Changes to an antibody Fv against a tail fiber assembly protein

The target was a tail fiber assembly protein from Enterobacterales, possibly a single domain of it: MSNFKFSPKTNSFYPESLLEYYEEAGTLPDDLVDVSDEAYSIFSGQPPEGKVRGSKKGKPAWVNIPPLTKEQLQQQAEIQKQSDMDKTNNIIAPLERAVRLGLATKEEQSALTEWETYSVLLSRIDTSEAPNIDWPNPPSL

The starting antibody Fv was: VH: EVQLVQSGAEVKKPGSSVKVSCKASGYLPDYQLTHWVRQAPGQGLEWIGEILSFIDKTKYNQKFKDRATLTVDKSTSTAYMELSSLRSEDTAVYYCARVNVYDKHLVIDVWGQGTLVTVSS VL: DIQMTQSPSSVSASVGDRVTITCKASQSVGDYLAWYQQKPGKSPKLLIYKAGILASGVPSRFSDSGSGTDFTLTISSLQPEDFATYFCQQSKSHPWTFGGGTKVEIK

The two are predicted to dock like this:
Amino acid sequence: MSNFKFSPKTNSFYPESLLEYYEEAGTLPDDLVDVSDEAYSIFSGQPPEGKVRGSKKGKPAWVNIPPLTKEQLQQQAEIQKQSDMDKTNNIIAPLERAVRLGLATKEEQSALTEWETYSVLLSRIDTSEAPNIDWPNPPSL
Amino acid sequence: EVQLVQSGAEVKKPGSSVKVSCKASGYLPDYQLTHWVRQAPGQGLEWIGEILSFIDKTKYNQKFKDRATLTVDKSTSTAYMELSSLRSEDTAVYYCARVNVYDKHLVIDVWGQGTLVTVSS
Amino acid sequence: DIQMTQSPSSVSASVGDRVTITCKASQSVGDYLAWYQQKPGKSPKLLIYKAGILASGVPSRFSDSGSGTDFTLTISSLQPEDFATYFCQQSKSHPWTFGGGTKVEIK
Repeated sequence: MSNFKFSPKTNSFYPESLLEYYEEAGTLPDDLVDVSDEAYSIFSGQPPEGKVRGSKKGKPAWVNIPPLTKEQLQQQAEIQKQSDMDKTNNIIAPLERAVRLGLATKEEQSALTEWETYSVLLSRIDTSEAPNIDWPNPPSL
Repeated sequence: EVQLVQSGAEVKKPGSSVKVSCKASGYLPDYQLTHWVRQAPGQGLEWIGEILSFIDKTKYNQKFKDRATLTVDKSTSTAYMELSSLRSEDTAVYYCARVNVYDKHLVIDVWGQGTLVTVSS
Repeated sequence: DIQMTQSPSSVSASVGDRVTITCKASQSVGDYLAWYQQKPGKSPKLLIYKAGILASGVPSRFSDSGSGTDFTLTISSLQPEDFATYFCQQSKSHPWTFGGGTKVEIK
């Protein structure tokens, strides 16, 4: 007689003694299967590194943490692009002022051109292509 | 091993409310069922109610139904018991307790250390 | 509610004594009965569940007999660490209810 059931849909264990509570709450899965007390003991504990509880062939199992989706990779790329743009704009602002006011050194004039070129290339990055993005190299400081 | 650590003792005036916390340490199963029990000085144990944290399902002893509220903050693994409209008769040690399944039976297997609530003017 | 009646309310005993505590339910609780030990200033500790199964780490000198309405906790040879208050508890129906307790004292 099993103390627990398992749902492959939710990857969760359900004590048989509490099924009525889940029914009353409207949260009882329709795919419950019996599990041995041994399987419960193994898969209800802390997952091994790099694993999460999932299911294989309708039974509890340790599975790999899922890789990032394309949407998640695109979000990471967008965050990176925005961070690099912000840093670049902060570098450009004082250089642009120095040039406009006639106060820039030759080195500052050169740096402005390099950083503005990088800014343009960076702004053109299409993050929808993640992870296949050819990031431009920033100028040396 | 799971331990339940409760908030400290409280002194309250009649008519006020008290909220006792119960933080679980260690790994918790998907079906954490927390019970609340009190013990007045020199008296026996009195069951207040229970909460199944996975789905926030509560059941109360009818004696407390209109004054007690059980909640759980799942992100901190902390259960709460709030008792309103306090009277001197509510002076007691309040325990949280974990219920587990042993051989298809629901059994209290871990108790918190208790929280003394004193109701006096 | 199911009323749980314990007797005696206290017992004076010596180390090595056999101690017997009774618990009577106002209606059948089947085997949904547990026993707890509580030392002064401490929270209760599970001793026995399912009307006779020892909790992990509980010495074999503790035992339970009975079913339905009449239950007996026995300590076969009292040890110094056994001086405490003992409670029975039913989990057959809500609200869960406890016996009034039996204090086991040193003679």

The site combined a largely hydrophobic patch around F4, P15 and L18, a helix carrying Y21, Y22, E24 and A25, and a region around F13, Y40, S44 and R53. Initially CDR-H2 lay against that helix, CDR-H1 reached from the patch to R53, and CDR-H3 met N3, S17 and L18. Antibody residues are marked heavy or light and numbered sequentially along each chain; unmarked residues are the target's. All structures and outcomes were computed, and none was tested by experiment.

The first step, heavy V101A, ranked lower than the start. The valine had rested against N3, and with alanine the complex could not be placed reliably. A methyl group was perhaps too small to seat CDR-H3.

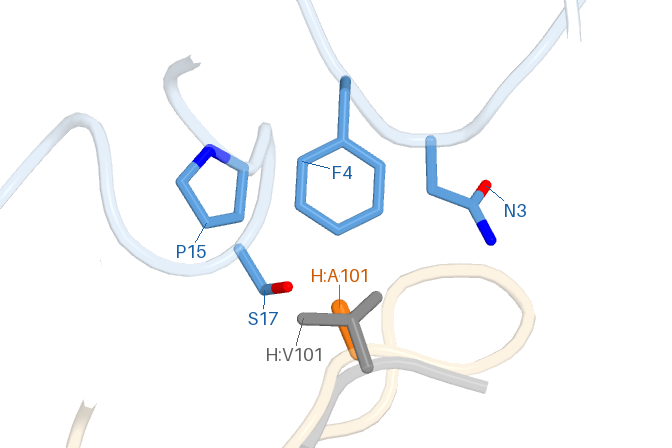
Heavy V101A, with the old side chain gray, the new one orange, and target N3, F4, P15 and S17 blue. These views use one predicted model apiece and draw its polar contacts as dashes; the text counts only contacts that most of the models share.

Heavy V101F was also inferior by the score, again without a dependable pose. Since both shrinking and enlarging the valine hurt, the space beside N3 probably suited a medium-sized group.

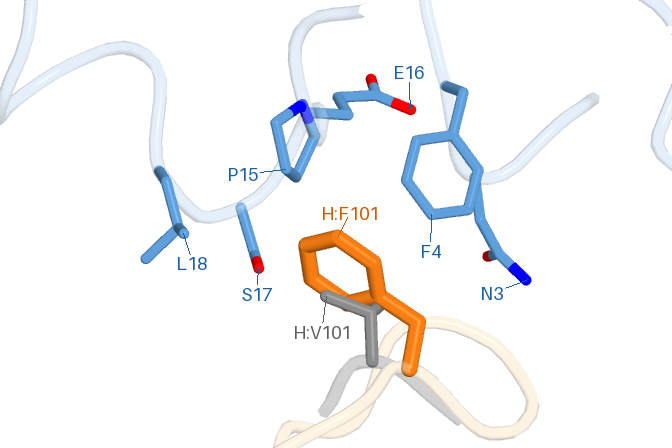
Heavy V101F with target N3, F4, P15 and L18.

Heavy K104Y was predicted to be severely damaging. This CDR-H3 lysine had touched M1, formed a salt bridge with E16 and hydrogen-bonded through its backbone to N3 and S17. Tyrosine could not supply the charge, which may be why no convincing pose emerged.

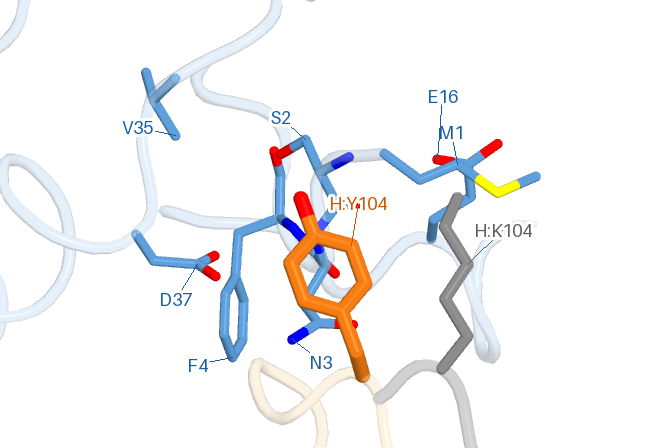
Heavy K104Y, laid onto the earlier pose, with target M1, N3 and E16.

Heavy K57F ranked higher and became the working design. The CDR-H2 lysine had lain against Y21 and paired with E24. Phenylalanine gave up the salt bridge but covered Y21, E24 and A25, while heavy I55 lost touch with Y21. A broad nonpolar face apparently suited this side of the helix.

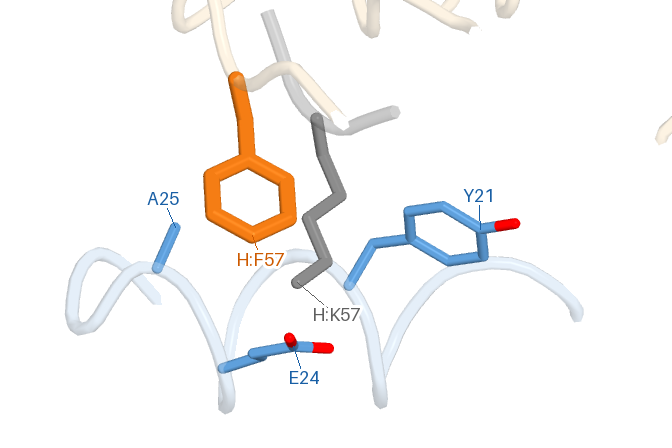
Heavy K57F with target Y21, E24 and A25.

Heavy Y31F/F54D was predicted to be advantageous and was carried forward. Without its hydroxyl, the CDR-H1 ring lost its hydrogen bond and packing with Y40, kept F4 and P15, and reached L18. In CDR-H2, a ring touching S12, Y14 and Y22 gave way to an aspartate hydrogen-bonded to Y22. Heavy K104 also gained a hydrogen bond to the M1 backbone, and heavy V101 left F4. Either change could have brought the gain.

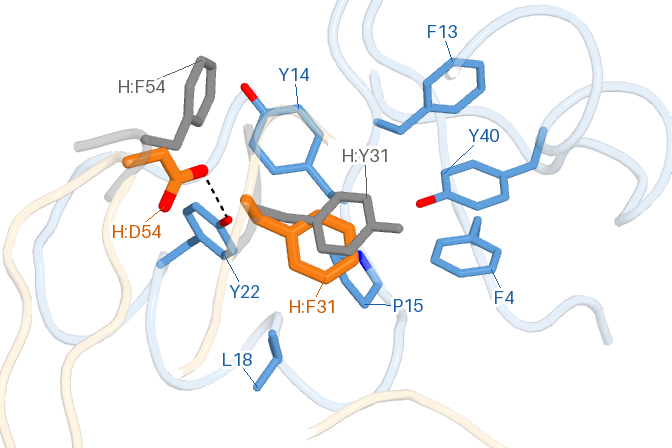
Heavy Y31F/F54D with target F4, P15, L18, Y22 and Y40.

With heavy P29W/L52I, the design ranked far lower and had no trustworthy pose. The proline had only grazed Y40, whereas the leucine had sat against Y21 and Y22. Extra bulk in CDR-H1 or altered branching beside the tyrosines might have been responsible.

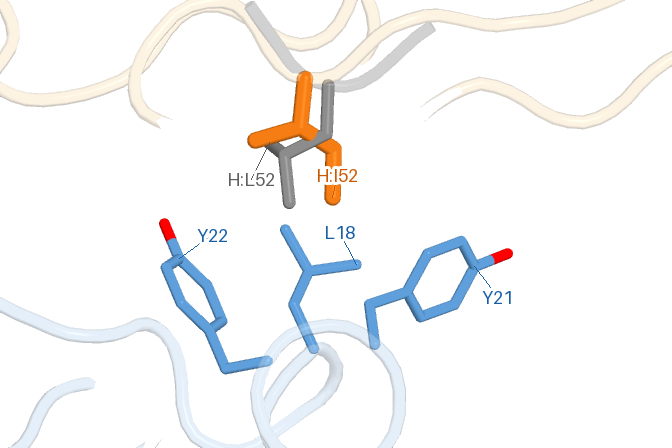
Heavy L52I with target L18, Y21 and Y22.

Heavy V107I was predicted to be tolerated, without benefit, and was not kept. Neither side chain engaged the target steadily, and losing the hydrogen bond from heavy K104 to M1 seemed to matter little.

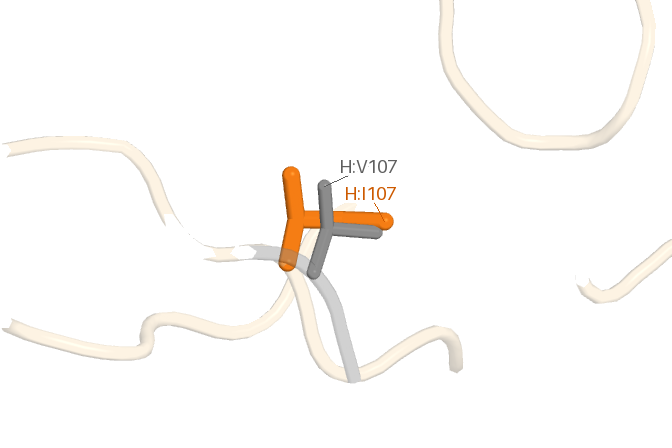
Heavy V107I, with no target residue near enough to draw.

Heavy F57K with light I53T ranked about level, so the working design stood. The restored lysine traded contact with A25 for the E24 salt bridge, and the light position stayed off the target. The ring's earlier advantage may have depended on context, or the light change may have offset its loss.

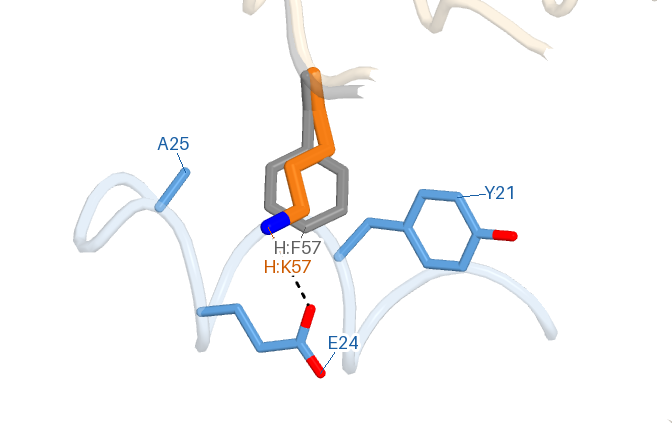
Heavy F57K with target Y21, E24 and A25.

Light V29I left the ranking essentially unchanged and was set aside. This CDR-L1 position made no lasting contact in either form, and the bond from heavy K104 to M1 again disappeared at no evident cost.

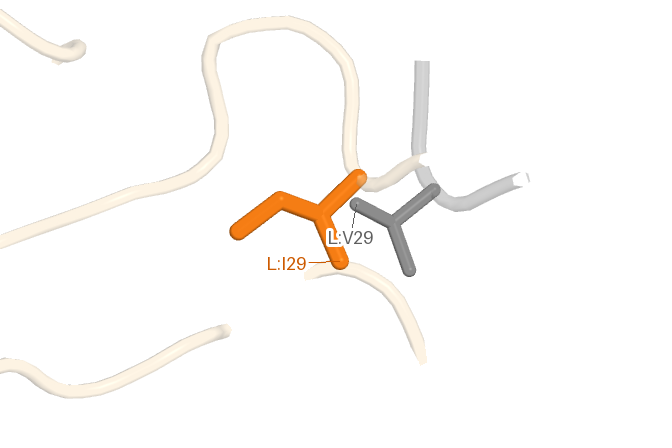
Light V29I, with no target residue in drawing range.

Heavy P29Y/E50Y was expected to be a much weaker binder and could not be positioned with confidence. The proline had scarcely met Y40, but the glutamate had packed against Y21 and hydrogen-bonded to it. Disturbing that pairing was a plausible cause, although the changes were not tried separately.

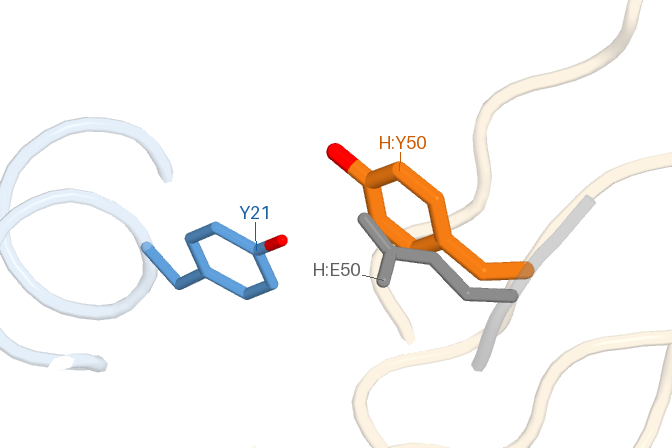
Heavy E50Y, laid onto the earlier pose, with target Y21.

Heavy D54N/H105Y was inferior by the score. Asparagine preserved the hydrogen bond to Y22, and tyrosine, like histidine, only brushed S17. Heavy V101 lost N3, but the contacts otherwise offered little explanation.

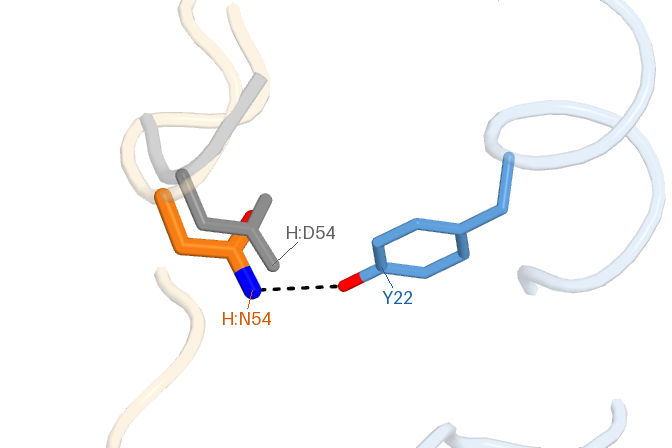
Heavy D54N with target Y22.

Heavy P29L/V107I with light L33F/I53T was superior by the score and became the working design. None of the new side chains held a steady contact, yet the pose shifted. Heavy Y27 let go of G45 and Q46, heavy L28 took over at G45, and heavy F31 gained S12 and F13. Removing proline may have let CDR-H1 settle differently, but no single change could be credited.

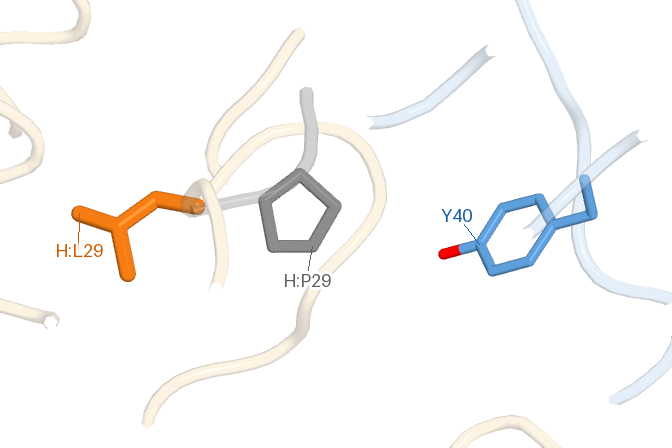
Heavy P29L with target Y40.

On this background, heavy F31Y ranked far lower. Phenylalanine had nestled among S12, F13, P15, Y40, S44 and R53. Tyrosine hydrogen-bonded to R53 but packed only against F13, P15 and Y40, suggesting that the hydroxyl cost more to accommodate than its bond repaid.

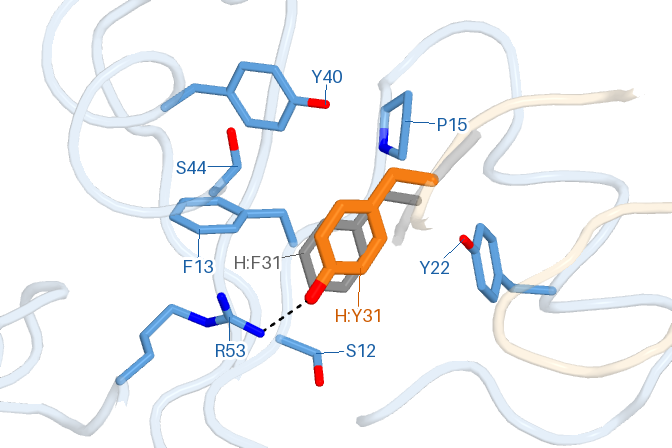
Heavy F31Y with target S12, F13, P15, Y40, S44 and R53.

Heavy I55Q/V101Y was predicted to be highly damaging. Glutamine kept Y22 and added a hydrogen bond to T27. The valine had fitted against F4, P15 and L18 with a backbone hydrogen bond to S17, whereas tyrosine lay against N3 and S17. Leaving the hydrophobic patch was the likelier cause, given the earlier result with phenylalanine there.

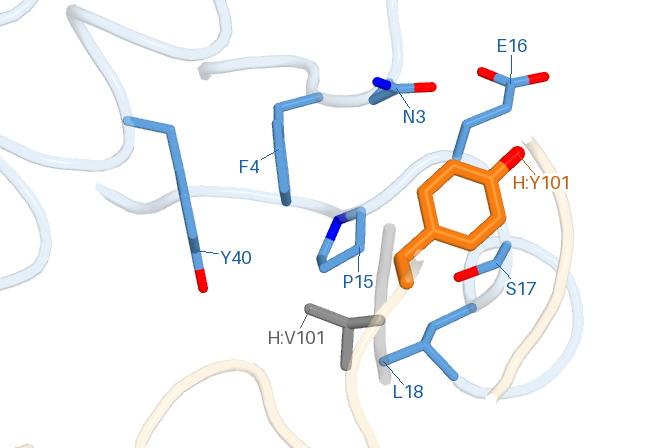
Heavy V101Y with target N3, F4, P15, S17 and L18.

Heavy L28I/D103N was far inferior by the score. Isoleucine lost the leucine's contact with G45, and the CDR-H3 residue went from skimming S17 to skimming N3. The pose moved, taking heavy F31 from S12, F13 and Y40 toward F4 and L18. A salt bridge gained between heavy D30 and R53 evidently did not compensate.

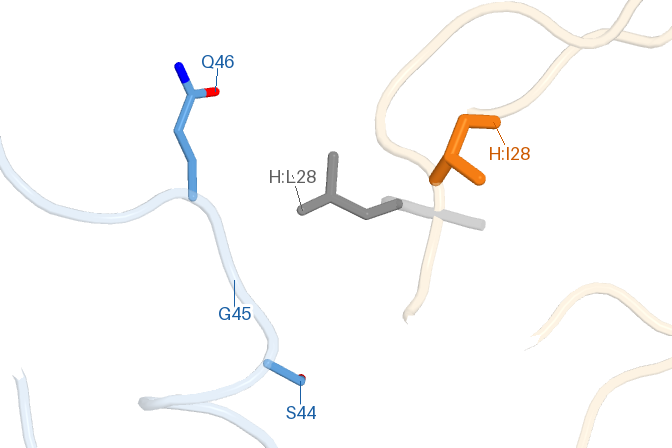
Heavy L28I with target S44, G45 and Q46.

Heavy L33W was expected to give a far weaker binder. Leucine had spanned L18 and Y21, and the variant found no reliable pose, probably because an indole was too large for that space.

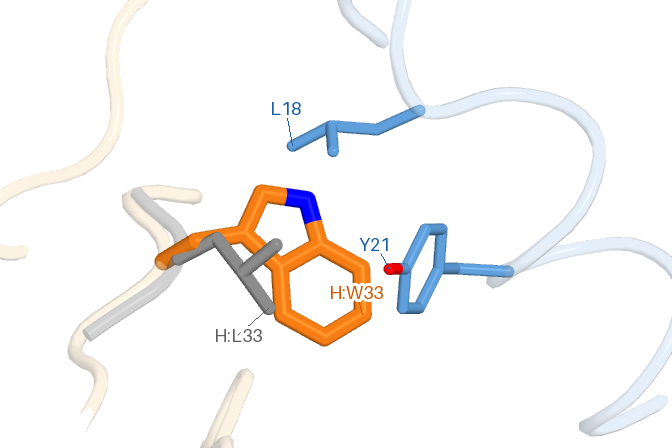
Heavy L33W, laid onto the earlier pose, with target L18 and Y21.

Heavy F31Y/F57M ranked lower. Methionine retained Y21, E24 and A25, and this time tyrosine kept the phenylalanine's neighbors while hydrogen-bonding to R53. Heavy L33 lost Y21, and contacts with L18, N3 and M1 appeared elsewhere. The drop was smaller than with heavy F31Y alone, and the contacts did not clearly account for it.

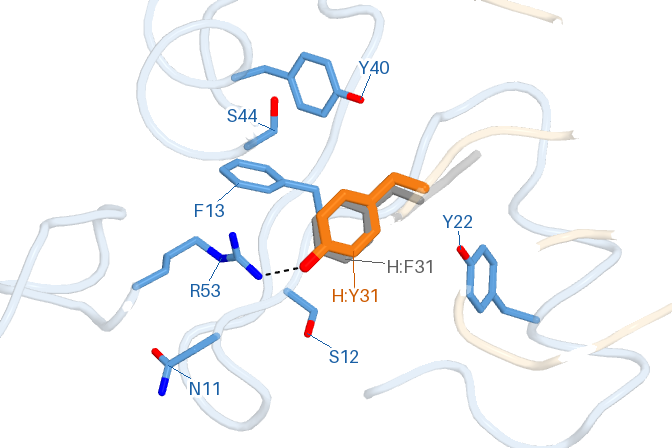
Heavy F31Y with target S12, F13, Y40, S44 and R53.

The best design therefore carried heavy P29L/Y31F/F54D/K57F/V107I and light L33F/I53T. It ranked far above the start, with a moderately confident predicted interface.

Its sequence was: VH: EVQLVQSGAEVKKPGSSVKVSCKASGYLLDFQLTHWVRQAPGQGLEWIGEILSDIDFTKYNQKFKDRATLTVDKSTSTAYMELSSLRSEDTAVYYCARVNVYDKHLIIDVWGQGTLVTVSS VL: DIQMTQSPSSVSASVGDRVTITCKASQSVGDYFAWYQQKPGKSPKLLIYKAGTLASGVPSRFSDSGSGTDFTLTISSLQPEDFATYFCQQSKSHPWTFGGGTKVEIK

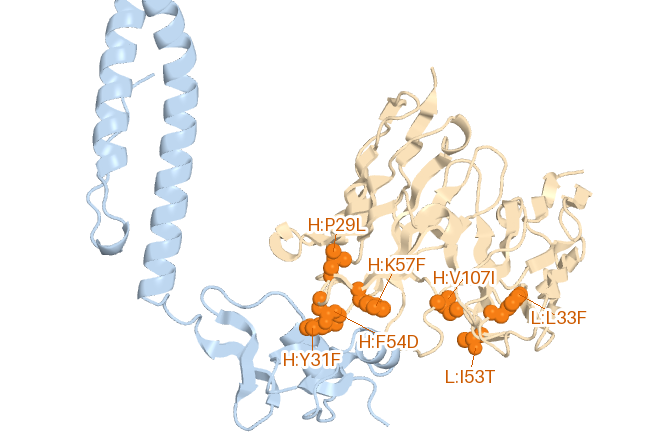
The final complex, with the target pale blue, the antibody pale orange and side chains that differ from the start as orange spheres.

The predictions favored an interface carried mostly by the heavy chain. They preferred phenylalanine to tyrosine at heavy 31, among F13, P15 and Y40, and a compact valine at heavy 101 against F4, P15 and L18. Leucines at heavy 33 and 106 covered L18, heavy L28 met G45, and heavy Y102 lay against F4, D37 and Y40. Along the helix, the favored design combined nonpolar packing from heavy L52, I55 and F57 with hydrogen bonds from heavy E50 and light H94 to Y21 and from heavy D54 to Y22, while heavy K59 paired with E24. Heavy 57 appeared comparatively permissive.

The predictions argued against alanine or aromatic rings at heavy 101, tryptophan at heavy 33 and tyrosine in place of heavy K104. Aromatics at heavy 29 or 50 and isoleucine at heavy 28 or 52 were also suspect, though tried only alongside other changes. Overall, they favored side chains that fitted closely, and an added hydrogen bond or salt bridge did not guarantee a better design.